Mutating a minibinder against a Nudix hydrolase domain-containing protein from Rhodospirillales

Target sequence: MGGFVQDHMVVDPALQHQVIARVIAARIADQPAQAVQFLGLVELPDGQVVQLFARHAADAVLIDEAGQVVLVTRRFSPGAGLLAVPGGFIDEIDGVVEIAAAAAAREAMEETGIDPALLRRVGCTPIGRRAFNRPFDIRCAWNDPPGTVIQKGDLFSVSAQAFCFRIPGNLNHIHLQAGDDAKAVSIHAINHLTPELFAVPDHLTMIHAAMQGLR

Starting binder, 93 residues: DEDLRDELFDAYLALYAAIRRLSPDERRQIRKLMNLLMRFADENPNARSYRAVIAILRIIARAVRSGNLDEILRLSSDEIIDLLEDRARRIRR

Predicted starting complex, target first:
Amino acid sequence: MGGFVQDHMVVDPALQHQVIARVIAARIADQPAQAVQFLGLVELPDGQVVQLFARHAADAVLIDEAGQVVLVTRRFSPGAGLLAVPGGFIDEIDGVVEIAAAAAAREAMEETGIDPALLRRVGCTPIGRRAFNRPFDIRCAWNDPPGTVIQKGDLFSVSAQAFCFRIPGNLNHIHLQAGDDAKAVSIHAINHLTPELFAVPDHLTMIHAAMQGLR
Amino acid sequence: DEDLRDELFDAYLALYAAIRRLSPDERRQIRKLMNLLMRFADENPNARSYRAVIAILRIIARAVRSGNLDEILRLSSDEIIDLLEDRARRIRR
């Protein structure tokens, strides 16, 4: 799965591999000190030197006792019409970074409409960290990390932490409603899912890890 | 304690839901306070700290429901940390 995106372009597959290697080498902490973390400089194939950042995210795997999971259908590119676990970027407000687990819970509530009381029954269980091979965004309009000026053309790689929320009972018996950023919310039997259904195939890997690692 | 961690997330999510009715500026300021509170709990994973954060999250939620946010919105980050430390010291395990 290489780069893509009408608005966020991966320029070169070889560059993509180098960026992933740098994200892995950065040994990103479980709780980031910054929502957007500077990872160093990258030389593009044309000789330009740009900045590379990790954009930190949190994902929520909402599973039940019947082997089902809550997924959203993406509204927009990249991956419009494909499935994803709920999730999103970790917020930072005036230098105060959101806790990754809290961001996962917040995104779950925002994207699926799930009652917060149901999320609290187990709290969250960390599944693991993954540096996703996401398309790099060459348009950077977000707030700068302290001490760094983000410029148009700088590169981002998404670094996501996943958390499991074990919802009591059967998901088909609870009220869910897709948030503004999702086309739909739906419940899926985990054993029917395949990687090609997902905008980010690693989401299925994380769902399987949640099922196996929660004990 | 998992019960306290669950109670912490309950208080957090309840407040997050409650602030949706506030102005964008008010939501941003309350979200910043929520981030500070949750970070304090993460950095101090003990019962006294969890209870202090839960109590303050609930105080903020009451202020949101009653429309009495002015005093809370004036607090600085340092004042919030001081409040948390004072409350945690006074809470018995």
């Amino acid at each position: 799965m290489g780069g893509f995106v009408q608005d966020h372009m991966v320029v070169d597959p070889a560059l993509q591999h180098q960026v992933i290697a740098r994200v892995i080498a950065a040994r990103i902490a479980d709780q980031p000190a910054q929502a957007v973390q500077f990872l160093g400089l990258v030389e593009l194939p044309d000789g330009q030197v740009v900045q590379l950042f990790a954009r930190h995210a949190a994902d929520a795997v909402l599973i039940d006792e019947a082997g089902q999971v809550v997924l959203v259908t993406r509204r927009f590119s990249p991956g419009a019409g494909l499935l994803a676990v709920p999730g999103g970027f970790i917020d930072e407000i005036d230098g105060v970074v959101e806790i990754a687990a809290a961001a996962a819970a917040r995104e779950a509530m925002e994207e699926t409409g799930i009652d917060p009381a149901l999320l609290r029954r187990v709290g969250c269980t960390p599944i693991g960290r993954r540096a996703f091979n996401r398309p790099f965004d060459i348009r950077c309009a977000w707030n700068d990390p302290p001490g760094t000026v983000i410029q148009k053309g700088d590169l981002f790689s998404v670094s996501a932490q996943a958390f499991c929320f074990r919802i009591p009972g059967n998901l088909n018996h609870i009220h869910l409603q897709a948030g503004d950023d999702a086309k739909a919310v739906s419940i899926h039997a985990i054993n029917h899912l395949t990687p090609e259904l997902f905008a980010v195939p690693d989401h299925l890997t994380m769902i399987h890890a949640a099922m196996q690692g929660l004990r | 304690d998992e019960d306290l961690r669950d109670e912490l997330f309950d208080a957090y999510l309840a407040l997050y839901a409650a602030i949706r009715r506030l102005s964008p500026d008010e939501r941003r300021q309350i979200r910043k306070l929520m981030n500070l509170l949750m970070r304090f709990a993460d950095e101090n994973p003990n019962a006294r700290s969890y209870r202090a954060v839960i109590a303050i999250l609930r105080i903020i939620a009451r202020a949101v429901r009653s429309g009495n946010l002015d005093e809370i919105l004036r607090l600085s980050s340092d004042e919030i940390i001081d409040l948390l430390e004072d409350r945690a010291r006074r809470i018995r395990r």

The site has two neighboring parts. The binder's first helix lies against a mostly helical patch of the target that includes Ala101, Ala105, Met109, Pro116 and Leu119, bordered by Glu110 and Arg120. Its second helix follows a target loop from Asp91 to Ile99, where acidic and hydrophobic side chains mix.

Every structure and effect described here comes from computer prediction, with nothing measured. Each mutant is compared with the parent, meaning the best design so far, and replacements are always in the binder.

The first mutant is Arg31His. Arg31 forms salt bridges with the target's Asp91 and Glu98, although it also sits near the positive Arg106. My guess from the prediction is that Arg31His weakens binding. The mutant has no reliable docked structure, but a shorter, mostly neutral histidine is probably a poor partner for two carboxylates.

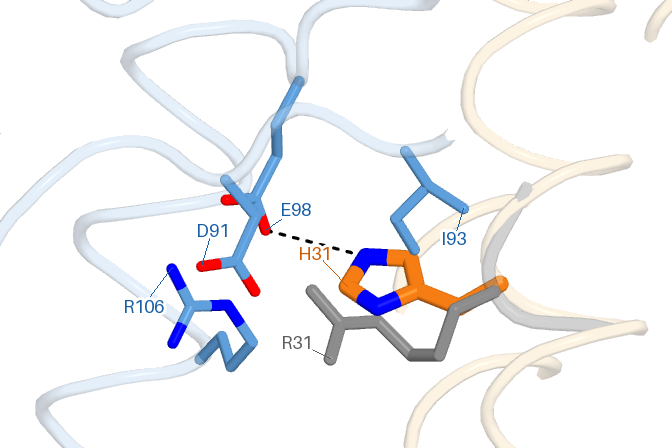
Arg31His beside the target's Asp91, Glu98 and Arg106, with the old side chain in gray, the new one in orange and target residues in blue. Only one of the repeated predictions is pictured each time, with dashes for its possible hydrogen bonds; the text counts only contacts that most of the models share.

Next is Leu13Trp/Tyr16Glu. Leu13 rests on the target's Ala105, Met109, Pro116 and Leu119, while Tyr16 lies against Arg106, Met109 and Glu110 and hydrogen bonds to the last. With this pair, predicted binding weakens sharply, and the binder's placement becomes uncertain. Tryptophan may overfill the patch, or glutamate may repel Glu110, and the two effects can't be separated.

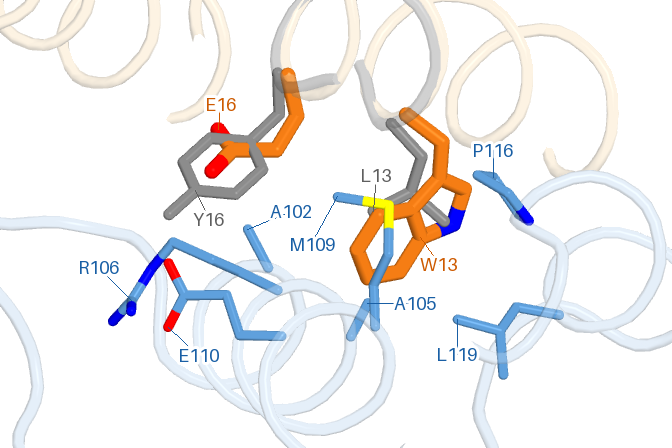
Leu13Trp/Tyr16Glu overlaid on the parent's pose, near the target's Ala105, Met109, Glu110 and Pro116.

Asn35Val changes a residue that hydrogen bonds to the backbone of the target's Val96 and touches Val96, Val97 and Glu98. With Asn35Val introduced, computed affinity falls steeply. No dependable pose emerges. Valine's side chain cannot hydrogen bond, so the likely cost is that link to the loop's backbone.

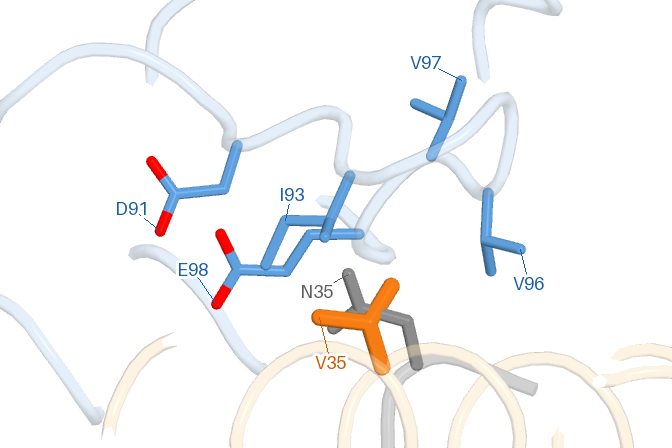
Asn35Val next to the target's Val96, Val97 and Glu98.

In Arg20Ile/Lys32Arg, Arg20 has no lasting target contact, whereas Lys32 touches the target's Ile93 and Val96 and pairs with Asp94. Predicted affinity following these replacements turns out lower, and the docking is unresolved. Position 32 keeps its charge, so the cause could be arginine's different shape or an indirect effect of Ile20.

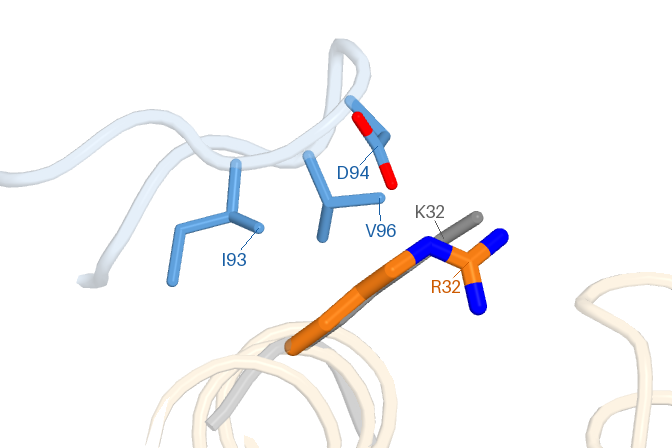
Lys32Arg with the target's Ile93, Asp94 and Val96.

Tyr16Arg removes the ring that lies on the target's Arg106 and Met109, along with the hydroxyl bonded to Glu110. Carrying Tyr16Arg, the modelled complex appears less stable than the parent's. There is no trustworthy pose to inspect. Arginine could in principle pair with Glu110, but I suspect this mixed surface suits a neutral aromatic ring better than either charge.

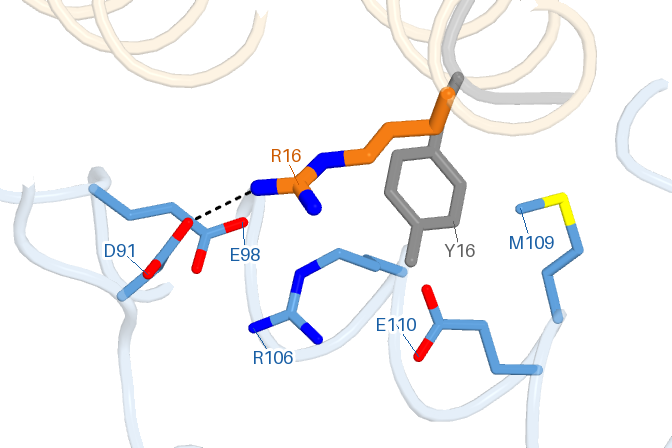
Tyr16Arg near the target's Arg106, Met109 and Glu110.

Asn35Ala/Met38Ala trims both the asparagine bonded to the target's Val96 backbone and the methionine resting on Ile99. Under these replacements, predicted binding is much worse, with no settled arrangement of the chains. That fits a need for the Asn35 hydrogen bond, though lost packing at position 38 may contribute.

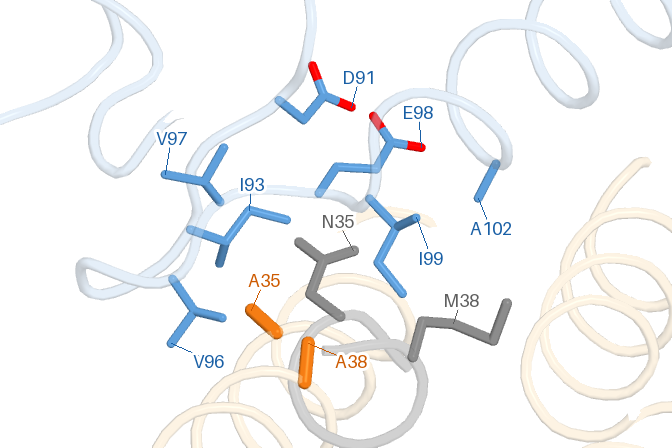
Asn35Ala/Met38Ala along the target's Val96, Glu98 and Ile99.

Arg20Lys/Asn35Arg pairs a conservative change at a position without stable target contacts with another replacement of the asparagine at Val96. My guess, going by the model, is that it greatly weakens binding. Again the pose is uncertain. Arginine can donate hydrogen bonds but may be too long to make this one, although Lys20 is not tested separately.

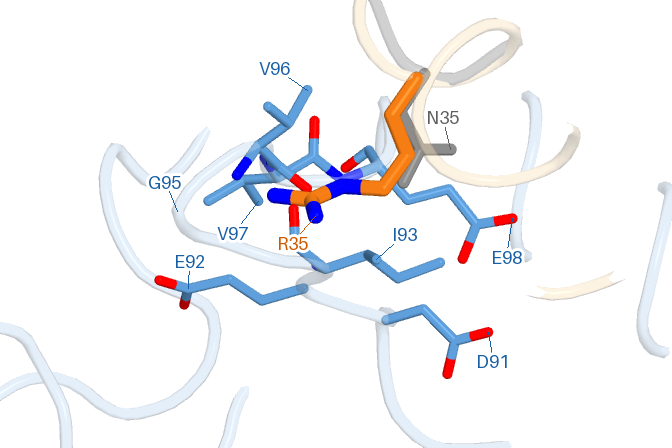
Asn35Arg overlaid on the parent's pose, by the target's Val96, Val97 and Glu98.

Leu13Ile/Leu36Val alters the leucine on the target's Ala105, Met109, Pro116 and Leu119, plus the one touching Val96. With this pair, predicted binding improves greatly, and the mutant becomes the parent. Ile13 keeps Met109, Pro116 and Leu119 but trades Ala105 for Arg120. Val36 still touches Val96, and the binder's Tyr12 loses a hydrogen bond to Glu98. The beta-branched side chains may seat the helices more snugly, but these modest shifts don't explain so large a gain, and neither replacement can take the credit alone.

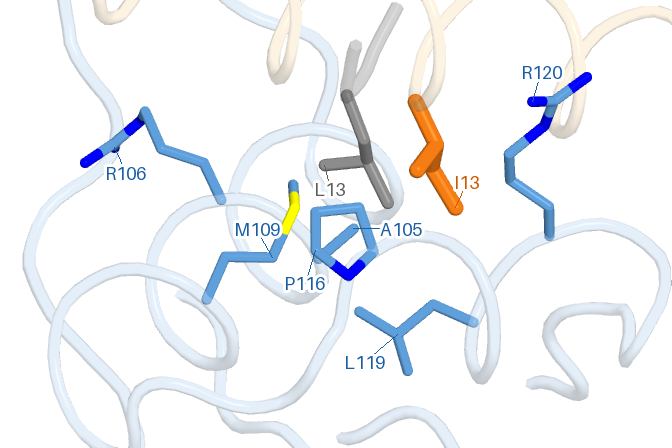
Leu13Ile among the target's Ala105, Met109, Pro116, Leu119 and Arg120.

Arg31His now goes into this parent, where Arg31 bridges the target's Asp91 and Glu98 and also touches Ile93. With it introduced, computed affinity falls sharply. His31 touches Asp91 and Ile93 and hydrogen bonds to Glu98, but both salt bridges are gone. The binder's Asn35 also loses its bond to the Val96 backbone, suggesting that Arg31 helps hold the helix in position on the loop.

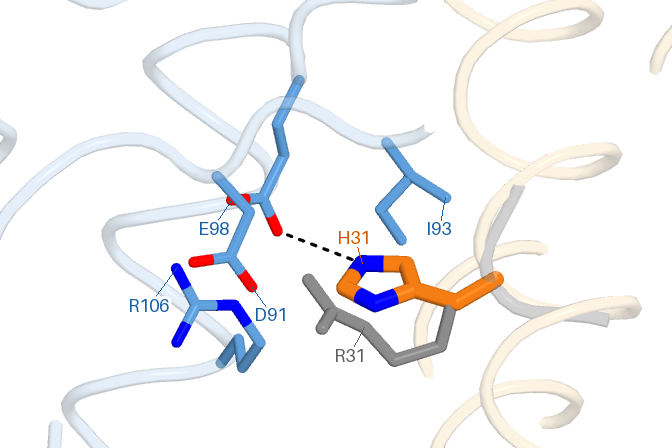
Arg31His facing the target's Asp91, Ile93 and Glu98.

Ala17Leu enlarges a small residue that sits against the target's Pro116. Predicted affinity following Ala17Leu turns out far lower. Leu17 still touches only Pro116, so the contacts offer no explanation. There may simply be too little room for leucine.

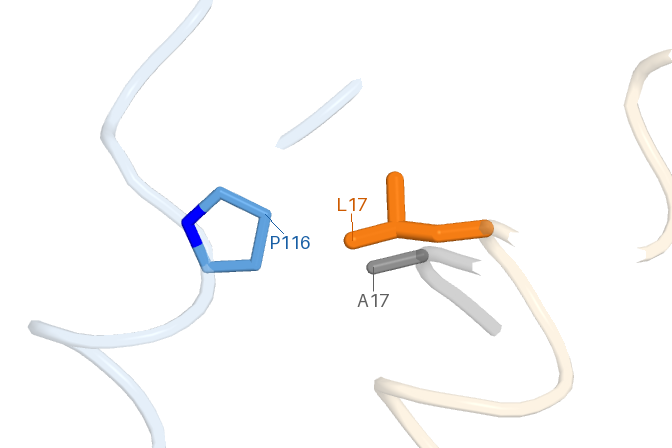
Ala17Leu against the target's Pro116.

Ala17Val/Arg39Leu revisits the alanine on Pro116 and also replaces an arginine that bonds to the target's Pro32 backbone and lies on Val97 and Ile99. Carrying both, the modelled complex appears about as stable as the parent's, and the parent stays. Val17 keeps Pro116. Leu39 gives up the hydrogen bond but touches Gln31, Val97 and Ile99, while the binder's Tyr16 loses its packing against Glu110. Valine may be compact enough where leucine is not, though opposing effects could be cancelling.

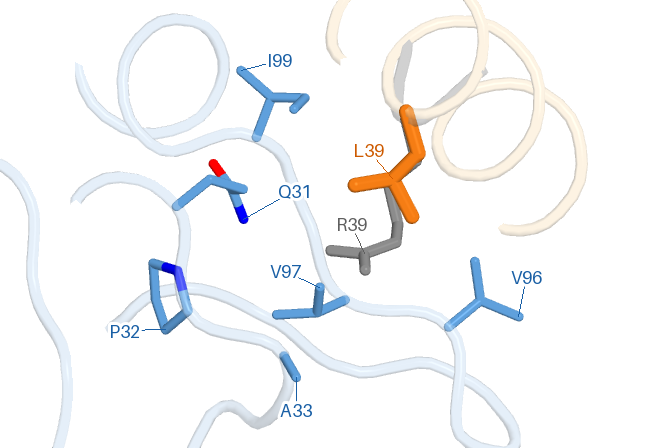
Arg39Leu near the target's Gln31, Pro32, Val97 and Ile99.

Ile80Met is in the binder's fifth helix, where the isoleucine makes no consistent contact with the target. Under Ile80Met, predicted binding is better, so this becomes the parent. Met80 makes no consistent contact either. The interface doesn't account for the gain, which might come from the binder's own packing.

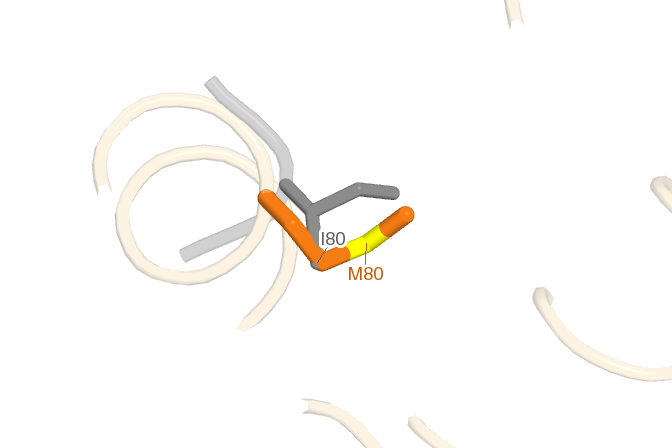
Ile80Met, with no target residue close enough to draw.

In Asp42Tyr/Arg74Lys, Asp42 touches the target's Gln31, and Arg74, in the fourth helix, has no regular partner on the target. My guess from the model is that the pair leaves binding essentially unchanged, and it isn't kept. Tyr42 reaches Ile99 as well as Gln31, while Lys74 gains no contact. Extra packing at this edge of the site seems to count for little.

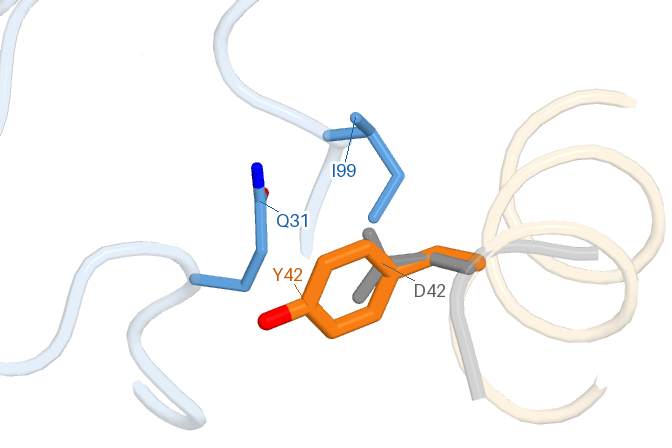
Asp42Tyr with the target's Gln31 and Ile99.

Phe9Met/Ile60Met replaces a ring that touches the target's Ala101, Ala102, Ala105, Cys124 and Phe165, together with a third-helix residue lacking stable target contacts. With these two, predicted binding holds roughly steady, so the parent stands. Met9 retains only Ala101, and Met60 adds no contact. Either the ring matters less than its reach suggests, or Met60 compensates indirectly.

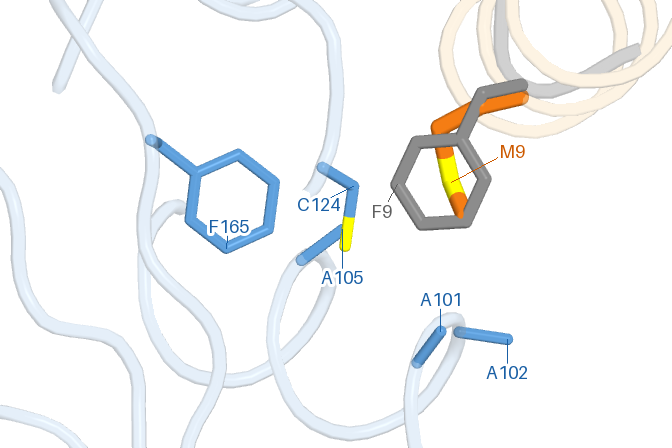
Phe9Met beside the target's Ala101, Ala105, Cys124 and Phe165.

Asp42Tyr also appears alone, replacing the aspartate next to the target's Gln31. With it introduced, computed affinity stays about level, and it is not carried forward. Tyrosine again adds Ile99, supporting the idea that this edge is permissive and suggesting that Arg74Lys was close to neutral too.

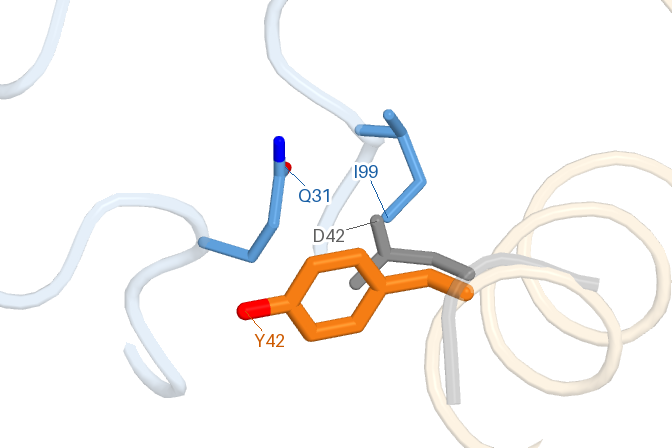
Asp42Tyr alone, near the target's Gln31 and Ile99.

Arg28Asn/Arg31Phe changes two arginines that touch the target's Ile93, with Arg28 paired to Asp94 and Arg31 to Asp91 and Glu98. Predicted affinity following this change turns out much lower, and no convincing pose remains. The acidic loop probably misses its positive partners. Losing Arg31 is costly by itself in the histidine mutants, so Arg28's share is unknown.

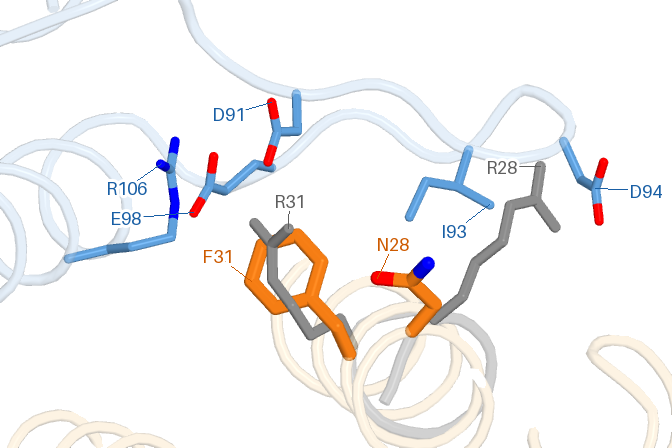
Arg28Asn/Arg31Phe by the target's Asp91, Ile93, Asp94 and Glu98.

Ala14Glu replaces an alanine that touches the target's Arg120. Carrying it, the modelled complex appears about as stable as the parent's, and it isn't adopted. Glu14 keeps the contact and forms a salt bridge with Arg120. That may add little because the binder's Asp10 already pairs with the same arginine.

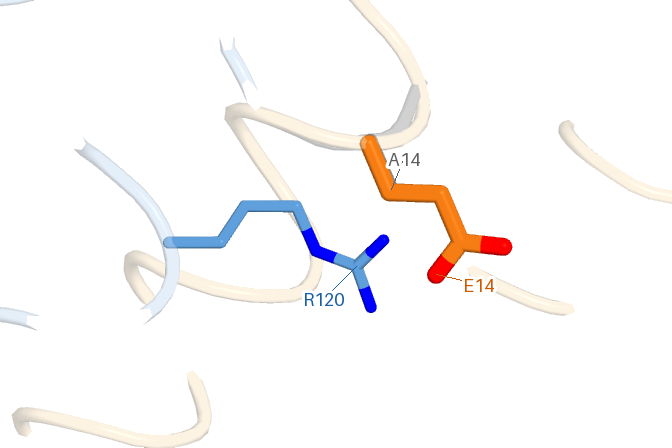
Ala14Glu next to the target's Arg120.

The best design overall is Leu13Ile/Leu36Val/Ile80Met, with a confidently modelled interface and predicted binding far better than the starting binder's. In this model, Ile13 touches the target's Ala105 as well as Arg120.

Final sequence: DEDLRDELFDAYIALYAAIRRLSPDERRQIRKLMNVLMRFADENPNARSYRAVIAILRIIARAVRSGNLDEILRLSSDEMIDLLEDRARRIRR

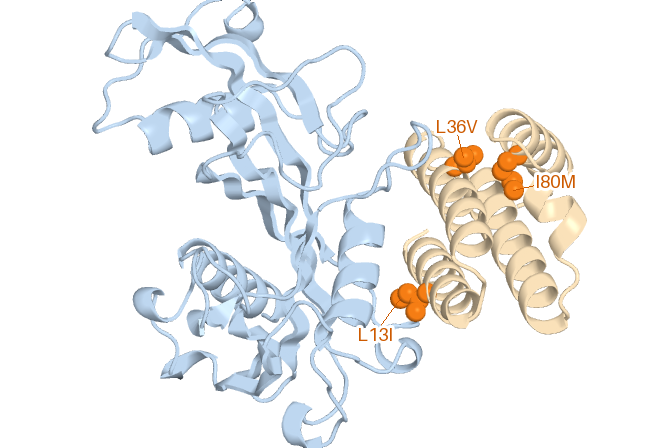
The whole final complex, with the target in pale blue, the binder in pale orange and side chains that differ from the start as orange spheres.

For the target's acidic loop, the predictions favor arginine at binder position 31 to bridge Asp91 and Glu98, and asparagine at 35 to bond to the Val96 backbone. Arg28 and Lys32 by Asp94 look worth keeping, though both are only changed in pairs. On the helical patch, the predictions favor tyrosine at 16, a small residue at 17, and isoleucine at 13, the last in combination with valine at 36 on the loop. Methionine at 80 helps without a direct contact.

Positions 14 and 42 seem tolerant, as do 9 and 39 on the weaker evidence of double mutants. The changes to avoid are removing the charge at 31, replacing Asn35, and putting a charged residue at 16, leucine at 17 or, possibly, tryptophan at 13.